# Side-chain swaps in an antibody Fv against a winged helix-turn-helix regulator

The starting design is an antibody Fv that rests its long CDR-H3 and its CDR-L2 against a winged helix-turn-helix transcriptional regulator from Nonomuraea. All structures and binding outcomes here come from a model's predictions, and none is measured experimentally.

Target: MDIDPDGIRAPYLQLADTLRARIETGEFPPGRKVPSQTQLEEESGLSRNTVKKALDVLKSEGLLITAPGRGLFVTGPDNTSPT

Starting Fv: VH: QVQLVQSGAEVKKPGSSVKVSCKASGGTSGRFAFGWVRQAPGQGLEWVGSVSGYDGKANYARKFQGRVTITADKSSNIAYMELTSLRFEDTAVYYCARLWWLVDDSGTVIIIAILDVWGQGTTVTVSS VL: QSALTQPPSASGSPGQSVTISCTGTYNNIGDYNFVSWYQQHAGKVPKLMIFEVDVRQSGVPDRFSGSKSGNTASLTVSGLQAEDEADYYCSSYDDSLSTLVFGGGTKLTVL

Predicted structure:
Amino acid sequence: MDIDPDGIRAPYLQLADTLRARIETGEFPPGRKVPSQTQLEEESGLSRNTVKKALDVLKSEGLLITAPGRGLFVTGPDNTSPT
Amino acid sequence: QVQLVQSGAEVKKPGSSVKVSCKASGGTSGRFAFGWVRQAPGQGLEWVGSVSGYDGKANYARKFQGRVTITADKSSNIAYMELTSLRFEDTAVYYCARLWWLVDDSGTVIIIAILDVWGQGTTVTVSS
Amino acid sequence: QSALTQPPSASGSPGQSVTISCTGTYNNIGDYNFVSWYQQHAGKVPKLMIFEVDVRQSGVPDRFSGSKSGNTASLTVSGLQAEDEADYYCSSYDDSLSTLVFGGGTKLTVL
Repeated sequence: MDIDPDGIRAPYLQLADTLRARIETGEFPPGRKVPSQTQLEEESGLSRNTVKKALDVLKSEGLLITAPGRGLFVTGPDNTSPT
Repeated sequence: QVQLVQSGAEVKKPGSSVKVSCKASGGTSGRFAFGWVRQAPGQGLEWVGSVSGYDGKANYARKFQGRVTITADKSSNIAYMELTSLRFEDTAVYYCARLWWLVDDSGTVIIIAILDVWGQGTTVTVSS
Repeated sequence: QSALTQPPSASGSPGQSVTISCTGTYNNIGDYNFVSWYQQHAGKVPKLMIFEVDVRQSGVPDRFSGSKSGNTASLTVSGLQAEDEADYYCSSYDDSLSTLVFGGGTKLTVL
């Protein structure tokens, strides 16, 4: 995980950008389970609150959602407007 | 943008049936899951059930089990909700809404009941 | 006969904060982080505001926020504006019913 804590862009936005890119490159196709919040904390070295903020950005963009009792998944494209 | 357009208002007698349609546009055929919610006059929202356009499987709230059938035509992106043995208490606006869905590692379709796009509503009046 | 209990009304003056509660049971709000909030203006269709307890839908102002403690979820509207006057509904998955359930709704009045 390549996060610059001294950069202009906030660490949670940098994490969101990284995860978005991993989804867009097909590492996590639609419907695929992605790393948990805890795993992302370990991979990034960022705090729980910072990782949650990054995930909330992607959820609000319609890229991720939690399936109760199943984990965190890449959503289908239906609630994101592709350009 | 995804849009949901519902069929027009219905006036029905007690004991009859109604079938409401909901057409999704602005997305890819077969990639819609639909939920149905009703709202009686002056009342709150009530869940009726759902269907996936992907596998055609429906789920119904217990209150409606046995009286409701929810279907989807994946080629046309039209969902239908049919309610039978109508009572005066079934008078309501019936909304369709888009739901998220996903397929897990074992191939199971999971409906995520978050209603992010709503149809305009269909008023069903049950009157003698 | 709502599975989730909301106060029937709430009110506040412009610029203030108002919190709307949504109380369920262990089998719904307590067990899951799957609470959504919908706004419905008079004569209009509902609009999704918050999902997964505290995630804002795209286009929703950050003055709307969600939280949960135990069996109670809350919607907070800060910096209250006239346009926030509407009915608000919570929803959650309920494991014992294997279905979605709604609250009875709260009419928010801006004074």

Numbering runs sequentially along each chain. Binder residues carry HC (heavy chain) or LC (light chain), and unprefixed residues belong to the target.

HC W100, HC L102 and HC I112 cover a hydrophobic strand surface around I65, A67 and F73. Nearby, HC D104 pairs with R70 and HC D105 with R32. LC E52 forms a salt bridge with the helix residue K59 and hydrogen bonds with T66. Each mutant is compared with the template, meaning the best design so far.

## LC E52K

LC E52K comes out far behind in the prediction. The glutamate pairs with K59 and bonds to both the backbone and side chain of T66, while the mutant cannot be placed reliably. Lysine probably repels K59, and it cannot accept hydrogen bonds.

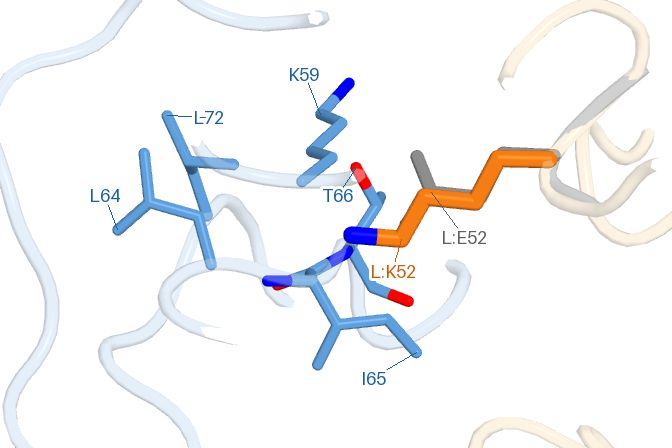
LC E52K overlaid on the template's pose near K59 and T66, with the old side chain gray, the new one orange and target residues blue. Dashes in these pictures mark polar contacts in a single prediction; some don't hold up in repeat predictions, and the text doesn't count them.

## HC L102W

The prediction puts HC L102W far behind. Leucine lies against F73, but with tryptophan the model finds no convincing arrangement. The larger ring may simply not fit.

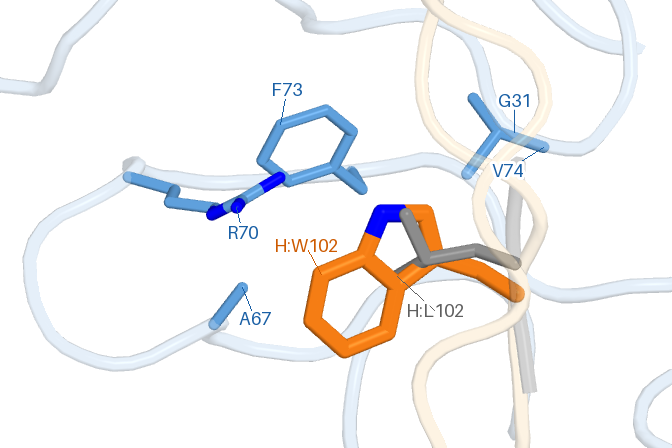
HC L102W beside A67, R70 and F73.

## HC R98K, HC D104E and LC E52Q

Together, HC R98K, HC D104E and LC E52Q fall far behind, with no dependable pose. The swaps look conservative, but they alter the partners of the D78 backbone, R70 and K59 all at once. Losing the charge opposite K59 is a plausible cause, though it is not isolated.

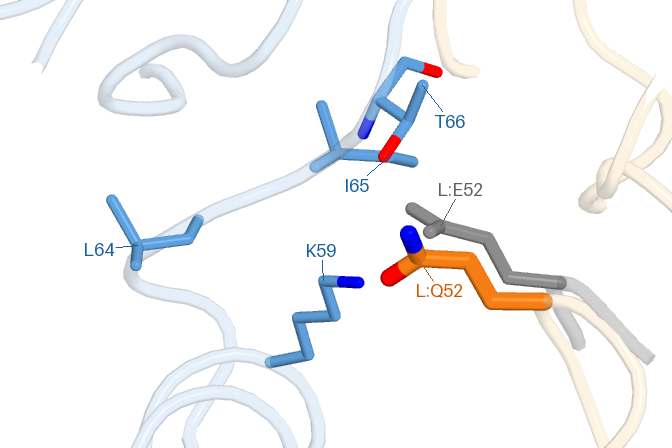
LC E52Q overlaid on the template's pose near K59 and T66.

## HC S106D

HC S106D comes out ahead in the prediction and becomes the template. Serine has no lasting contact, whereas aspartate forms a salt bridge with R70. The Fv also shifts: HC R98 pairs with D78, HC W100 reaches G76 and HC L102 meets I65. The gain may reflect both the added charge and the new seating.

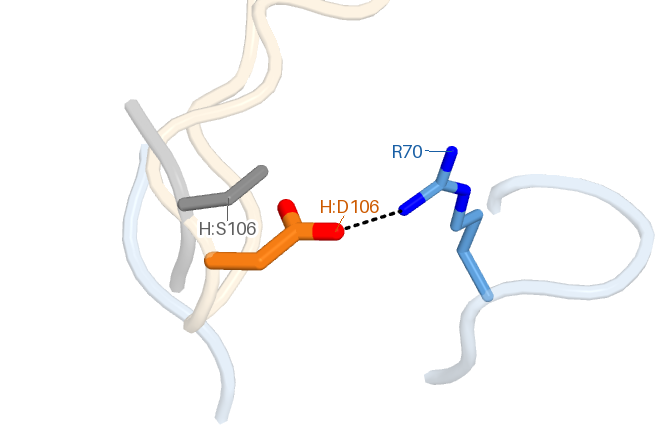
HC S106D near R70, with the old binder overlaid on the new pose.

## HC D104E

On this template, HC D104E lands behind. Aspartate bridges K33 and R70 and lies against F73, while glutamate keeps only R70. The pose moves, breaking the HC D106 salt bridge and the backbone bond from HC V103 to G31. The charge is the same, so the extra length is the likely problem.

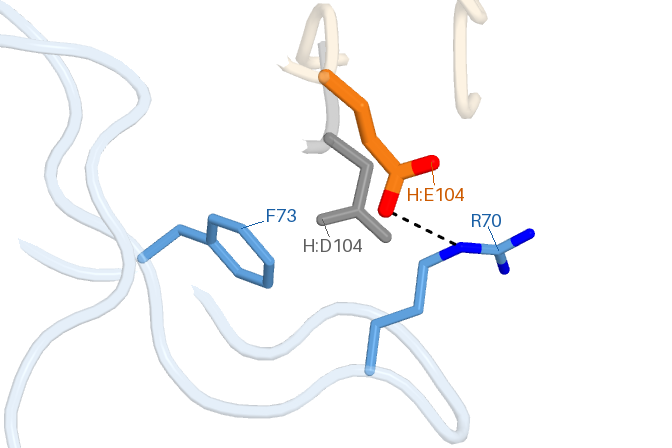
HC D104E near R70 and F73, with the old binder overlaid on the new pose.

## HC D104I

HC D104I also trails in the prediction. Isoleucine keeps the F73 contact but cannot form either salt bridge. The Fv shifts and loses the same HC V103 and HC D106 bonds, although HC D105 picks up R32. Both swaps suggest that this position suits a short acid.

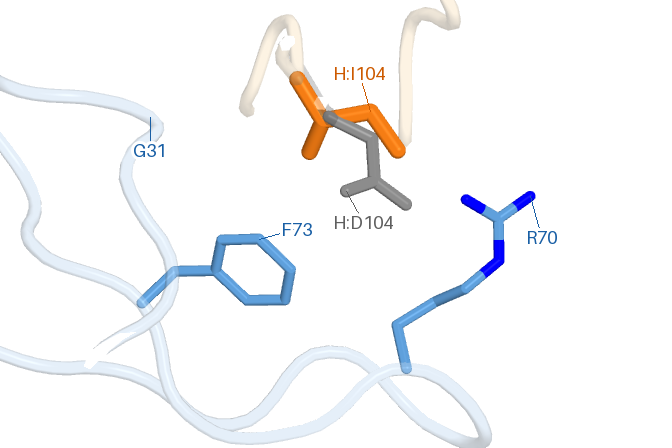
HC D104I near G31, R70 and F73, with the old binder overlaid on the new pose.

## LC S58R

With LC S58R, the mutant pulls ahead and takes over as template. Serine only grazes S60, whereas the arginine residue forms a backbone-to-backbone hydrogen bond with it. That bond needs no particular side chain, so the contacts leave arginine's role unclear.

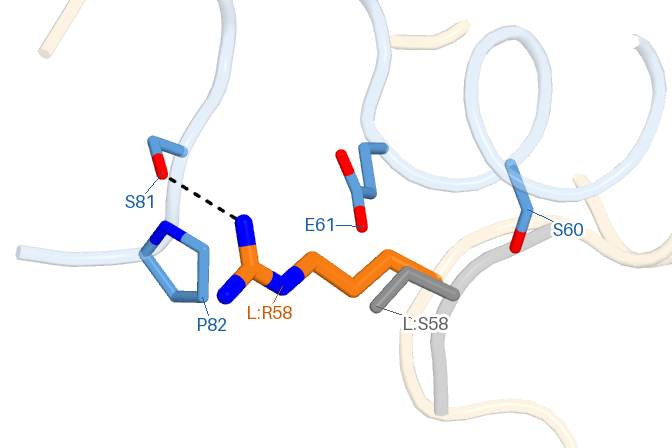
LC S58R near S60, E61, S81 and P82.

## HC S29F, LC D31G and LC Q57R

Combining HC S29F, LC D31G and LC Q57R leaves the mutant far behind. The first two positions make no persistent contact before or after, and the third just brushes S60 either way. HC R31 gains a contact with P30, but nothing here explains the drop.

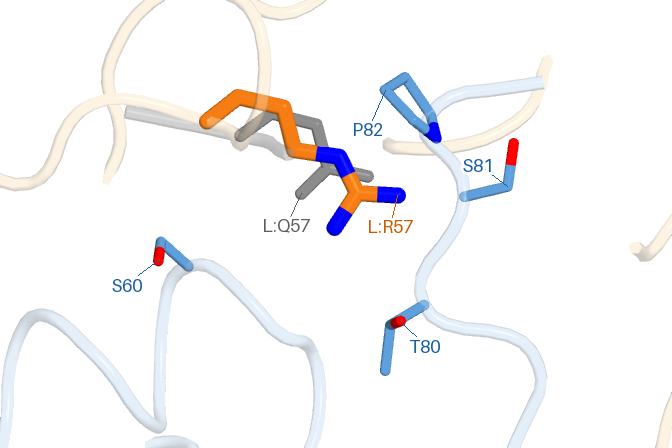
LC Q57R near S60, T80, S81 and P82.

## HC V103I, HC D116N and LC Y32D

The mutant carrying HC V103I, HC D116N and LC Y32D comes out ahead, and all three swaps enter the template. HC I103 retains valine's backbone bond to G31 and its packing against R32. HC N116 lightly touches the target's tail from N79 to P82, which the aspartate does not. LC D32 gives up tyrosine's contact with P68, while LC F34 gains T66. No single swap can take the credit.

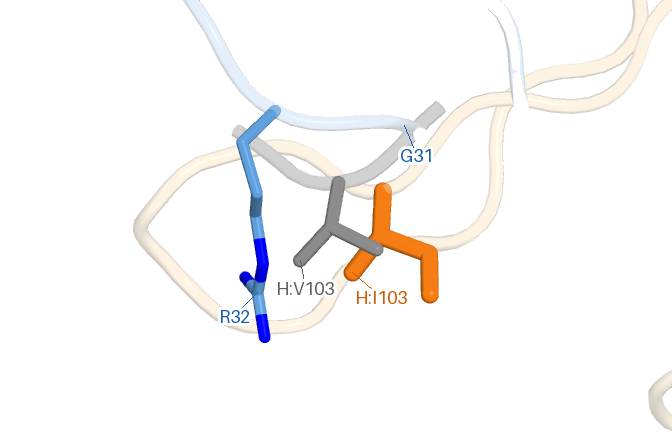
HC V103I beside G31 and R32.

## HC S29F, LC D54S and LC V55I

HC S29F with LC D54S and LC V55I slips behind in the prediction. In this template HC S29 touches P77 and bonds to D78, and phenylalanine does neither. LC S54 escapes the like charge of D56 but forfeits the K52 salt bridge. LC I55 spreads from K59 onto D56 and S60, yet LC R56 and LC R58 lose their backbone bonds to S60. The added packing apparently cannot offset the polar losses.

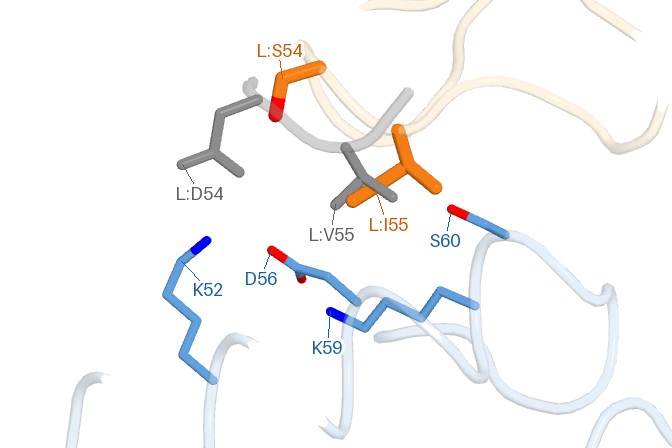
LC V55I and LC D54S near K52, D56, K59 and S60.

## LC Q57R

Alone, LC Q57R comes out behind. The glutamine now hydrogen bonds to S81, whereas arginine merely skims S60. Elsewhere, HC D105 pairs with K33 and HC D104 stops packing against R70. The lost S81 bond may contribute, but it cannot explain the earlier mutant with this swap, whose template lacks that bond.

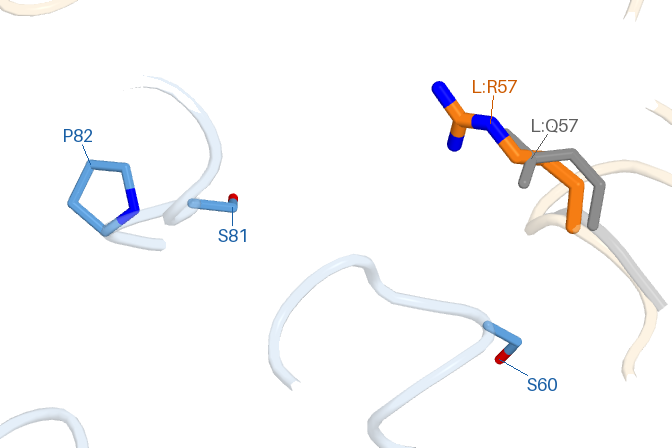
LC Q57R near S60, S81 and P82.

## HC T28Y, HC F32D and HC W101R

The prediction has HC T28Y, HC F32D and HC W101R about level with the template, which stays. HC Y28 trades threonine's bonds to D78 for packing on P30, and HC D32 loses phenylalanine's contact with D78. HC R101 leaves G76, P77 and N79 and only grazes G31. Neighboring backbone bonds to D78 go too. A tie despite these losses suggests that this hold on the tail is partly dispensable.

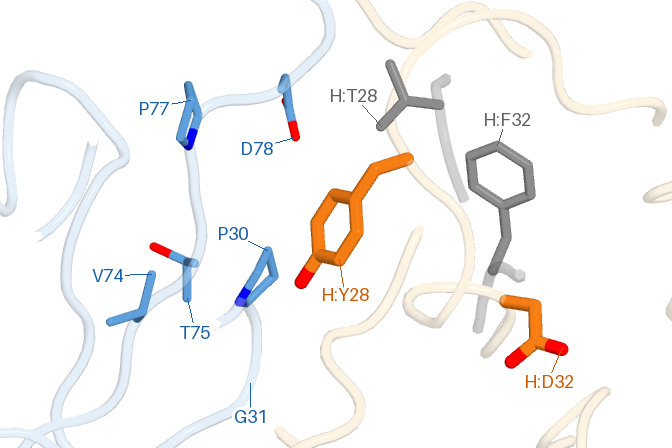
HC T28Y and HC F32D near P30, P77 and D78, with the old binder overlaid on the new pose.

## HC T28F, HC I103H and LC V55K

HC T28F, HC I103H and LC V55K put the mutant far behind, without a trustworthy pose. The old residues meet D78, G31 and R32, and K59, respectively. Since the previous mutant tolerates a ring at HC 28, the likelier causes are histidine against R32 or lysine beside the positive K59.

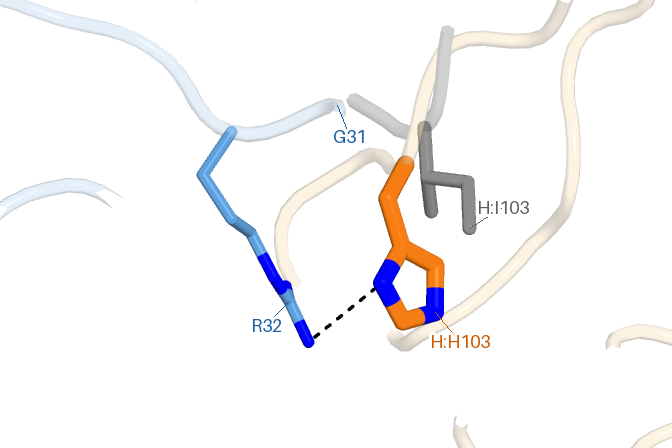
HC I103H beside G31 and R32.

## LC E52Y

LC E52Y finishes far behind in the prediction, and the model cannot settle on a placement. Tyrosine can hydrogen bond, but it is bulky and uncharged. As with lysine and glutamine, the inference is that K59 and T66 favor a carboxylate here.

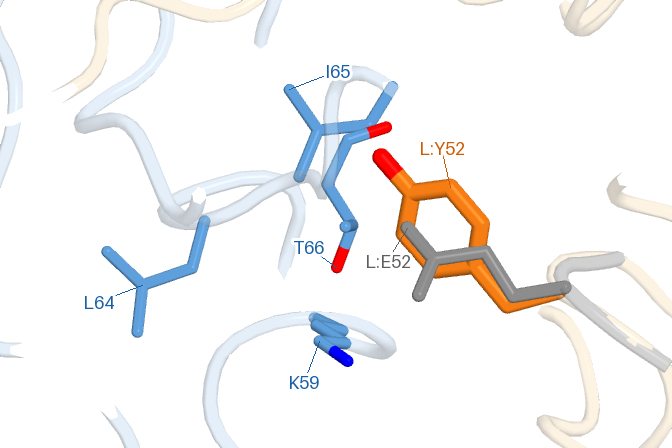
LC E52Y overlaid on the template's pose near K59 and T66.

## HC S29L, HC G30S and HC I114F

With HC S29L, HC G30S and HC I114F, the mutant drops behind. Leucine hardly reaches D78 where serine bonds to it, and HC S30 lacks glycine's backbone bond to the same residue. HC F114 sits against I65 just as isoleucine does. LC R58 also exchanges its S60 bond for one to T80. Either CDR-H1 disruption or crowding near I65 could be responsible.

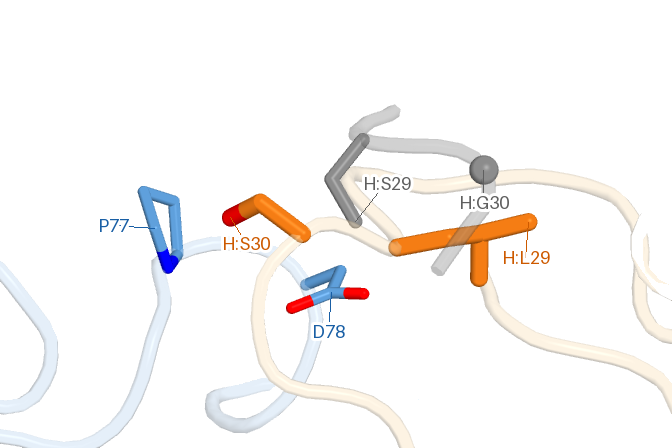
HC S29L and HC G30S beside P77 and D78.

## HC T108I, LC F51V and LC R58Q

Far behind is where the prediction places HC T108I, LC F51V and LC R58Q. HC I108 loses threonine's faint contact with R70, and LC V51 no longer reaches K59 as phenylalanine does. LC Q58 keeps a backbone bond to S60. The HC D104 bridge to K33 and two CDR-H1 bonds to D78 also disappear. Uncovering K59 may matter, but that swap is not tested alone.

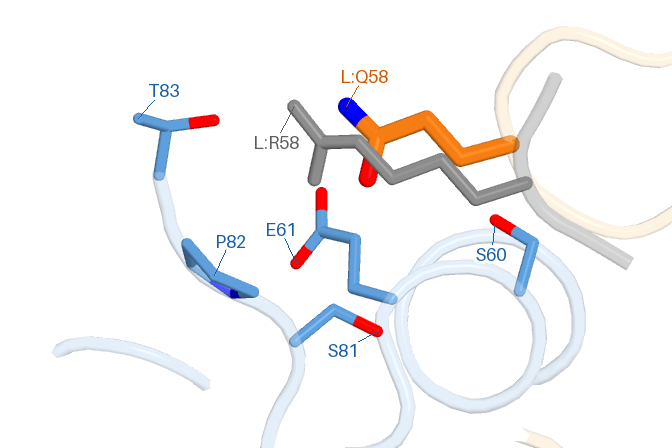
LC R58Q near S60, E61, S81 and P82.

## HC T28H, HC W101H and HC N116W

HC T28H, HC W101H and HC N116W come out behind. HC H28 loses threonine's bonds to D78, and HC H101 abandons G76, P77 and N79. HC W116 turns a light touch on the tail into packing against N79, while HC I112 loses I65. Similar tail losses cost little earlier, so the disturbance at I65 may be the more important change.

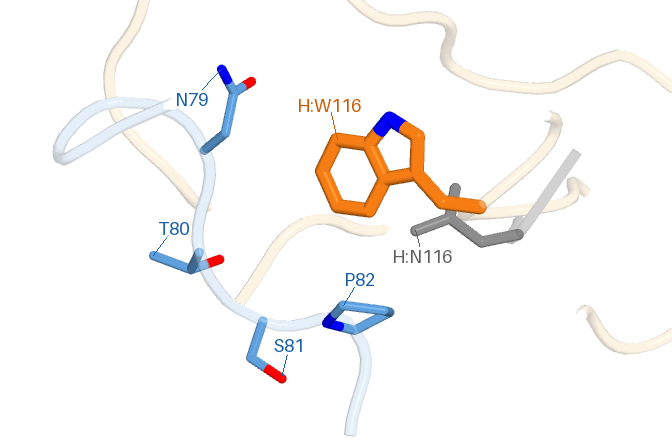
HC N116W beside N79, T80, S81 and P82.

## The resulting design

The best design carries HC V103I, HC S106D, HC D116N, LC Y32D and LC S58R. It comes out far ahead of the start in the prediction, with a moderately confident interface.

Final Fv: VH: QVQLVQSGAEVKKPGSSVKVSCKASGGTSGRFAFGWVRQAPGQGLEWVGSVSGYDGKANYARKFQGRVTITADKSSNIAYMELTSLRFEDTAVYYCARLWWLIDDDGTVIIIAILNVWGQGTTVTVSS VL: QSALTQPPSASGSPGQSVTISCTGTYNNIGDDNFVSWYQQHAGKVPKLMIFEVDVRQRGVPDRFSGSKSGNTASLTVSGLQAEDEADYYCSSYDDSLSTLVFGGGTKLTVL

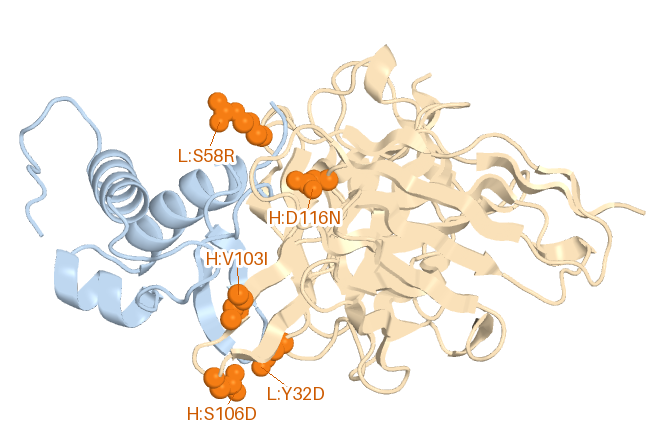
The whole final complex, with the target pale blue, the binder pale orange and the changed side chains as orange spheres.

## What this target wants from a binder

The predictions favor hydrophobic cover for I65, A67 and F73, supplied by HC W100, HC L102, HC I110, HC I112 and HC I114. Around it they favor acids facing basic residues: glutamate at LC 52 for K59 and T66, and aspartate at HC 104 for K33 and R70. Aspartate at HC 106 and arginine at LC 58 each help as single swaps, although the HC D106 salt bridge is absent from the final model.

Backbone bonds to G31 and S60 extend the interface, and glutamine is preferred over arginine at LC 57. The evidence for small residues at HC 29 and HC 30 and phenylalanine at LC 51 is weaker, since it comes from combined swaps.

The changes that the predictions most clearly disfavor are removing the acid at LC 52, lengthening or neutralizing the one at HC 104, and putting tryptophan at HC 102.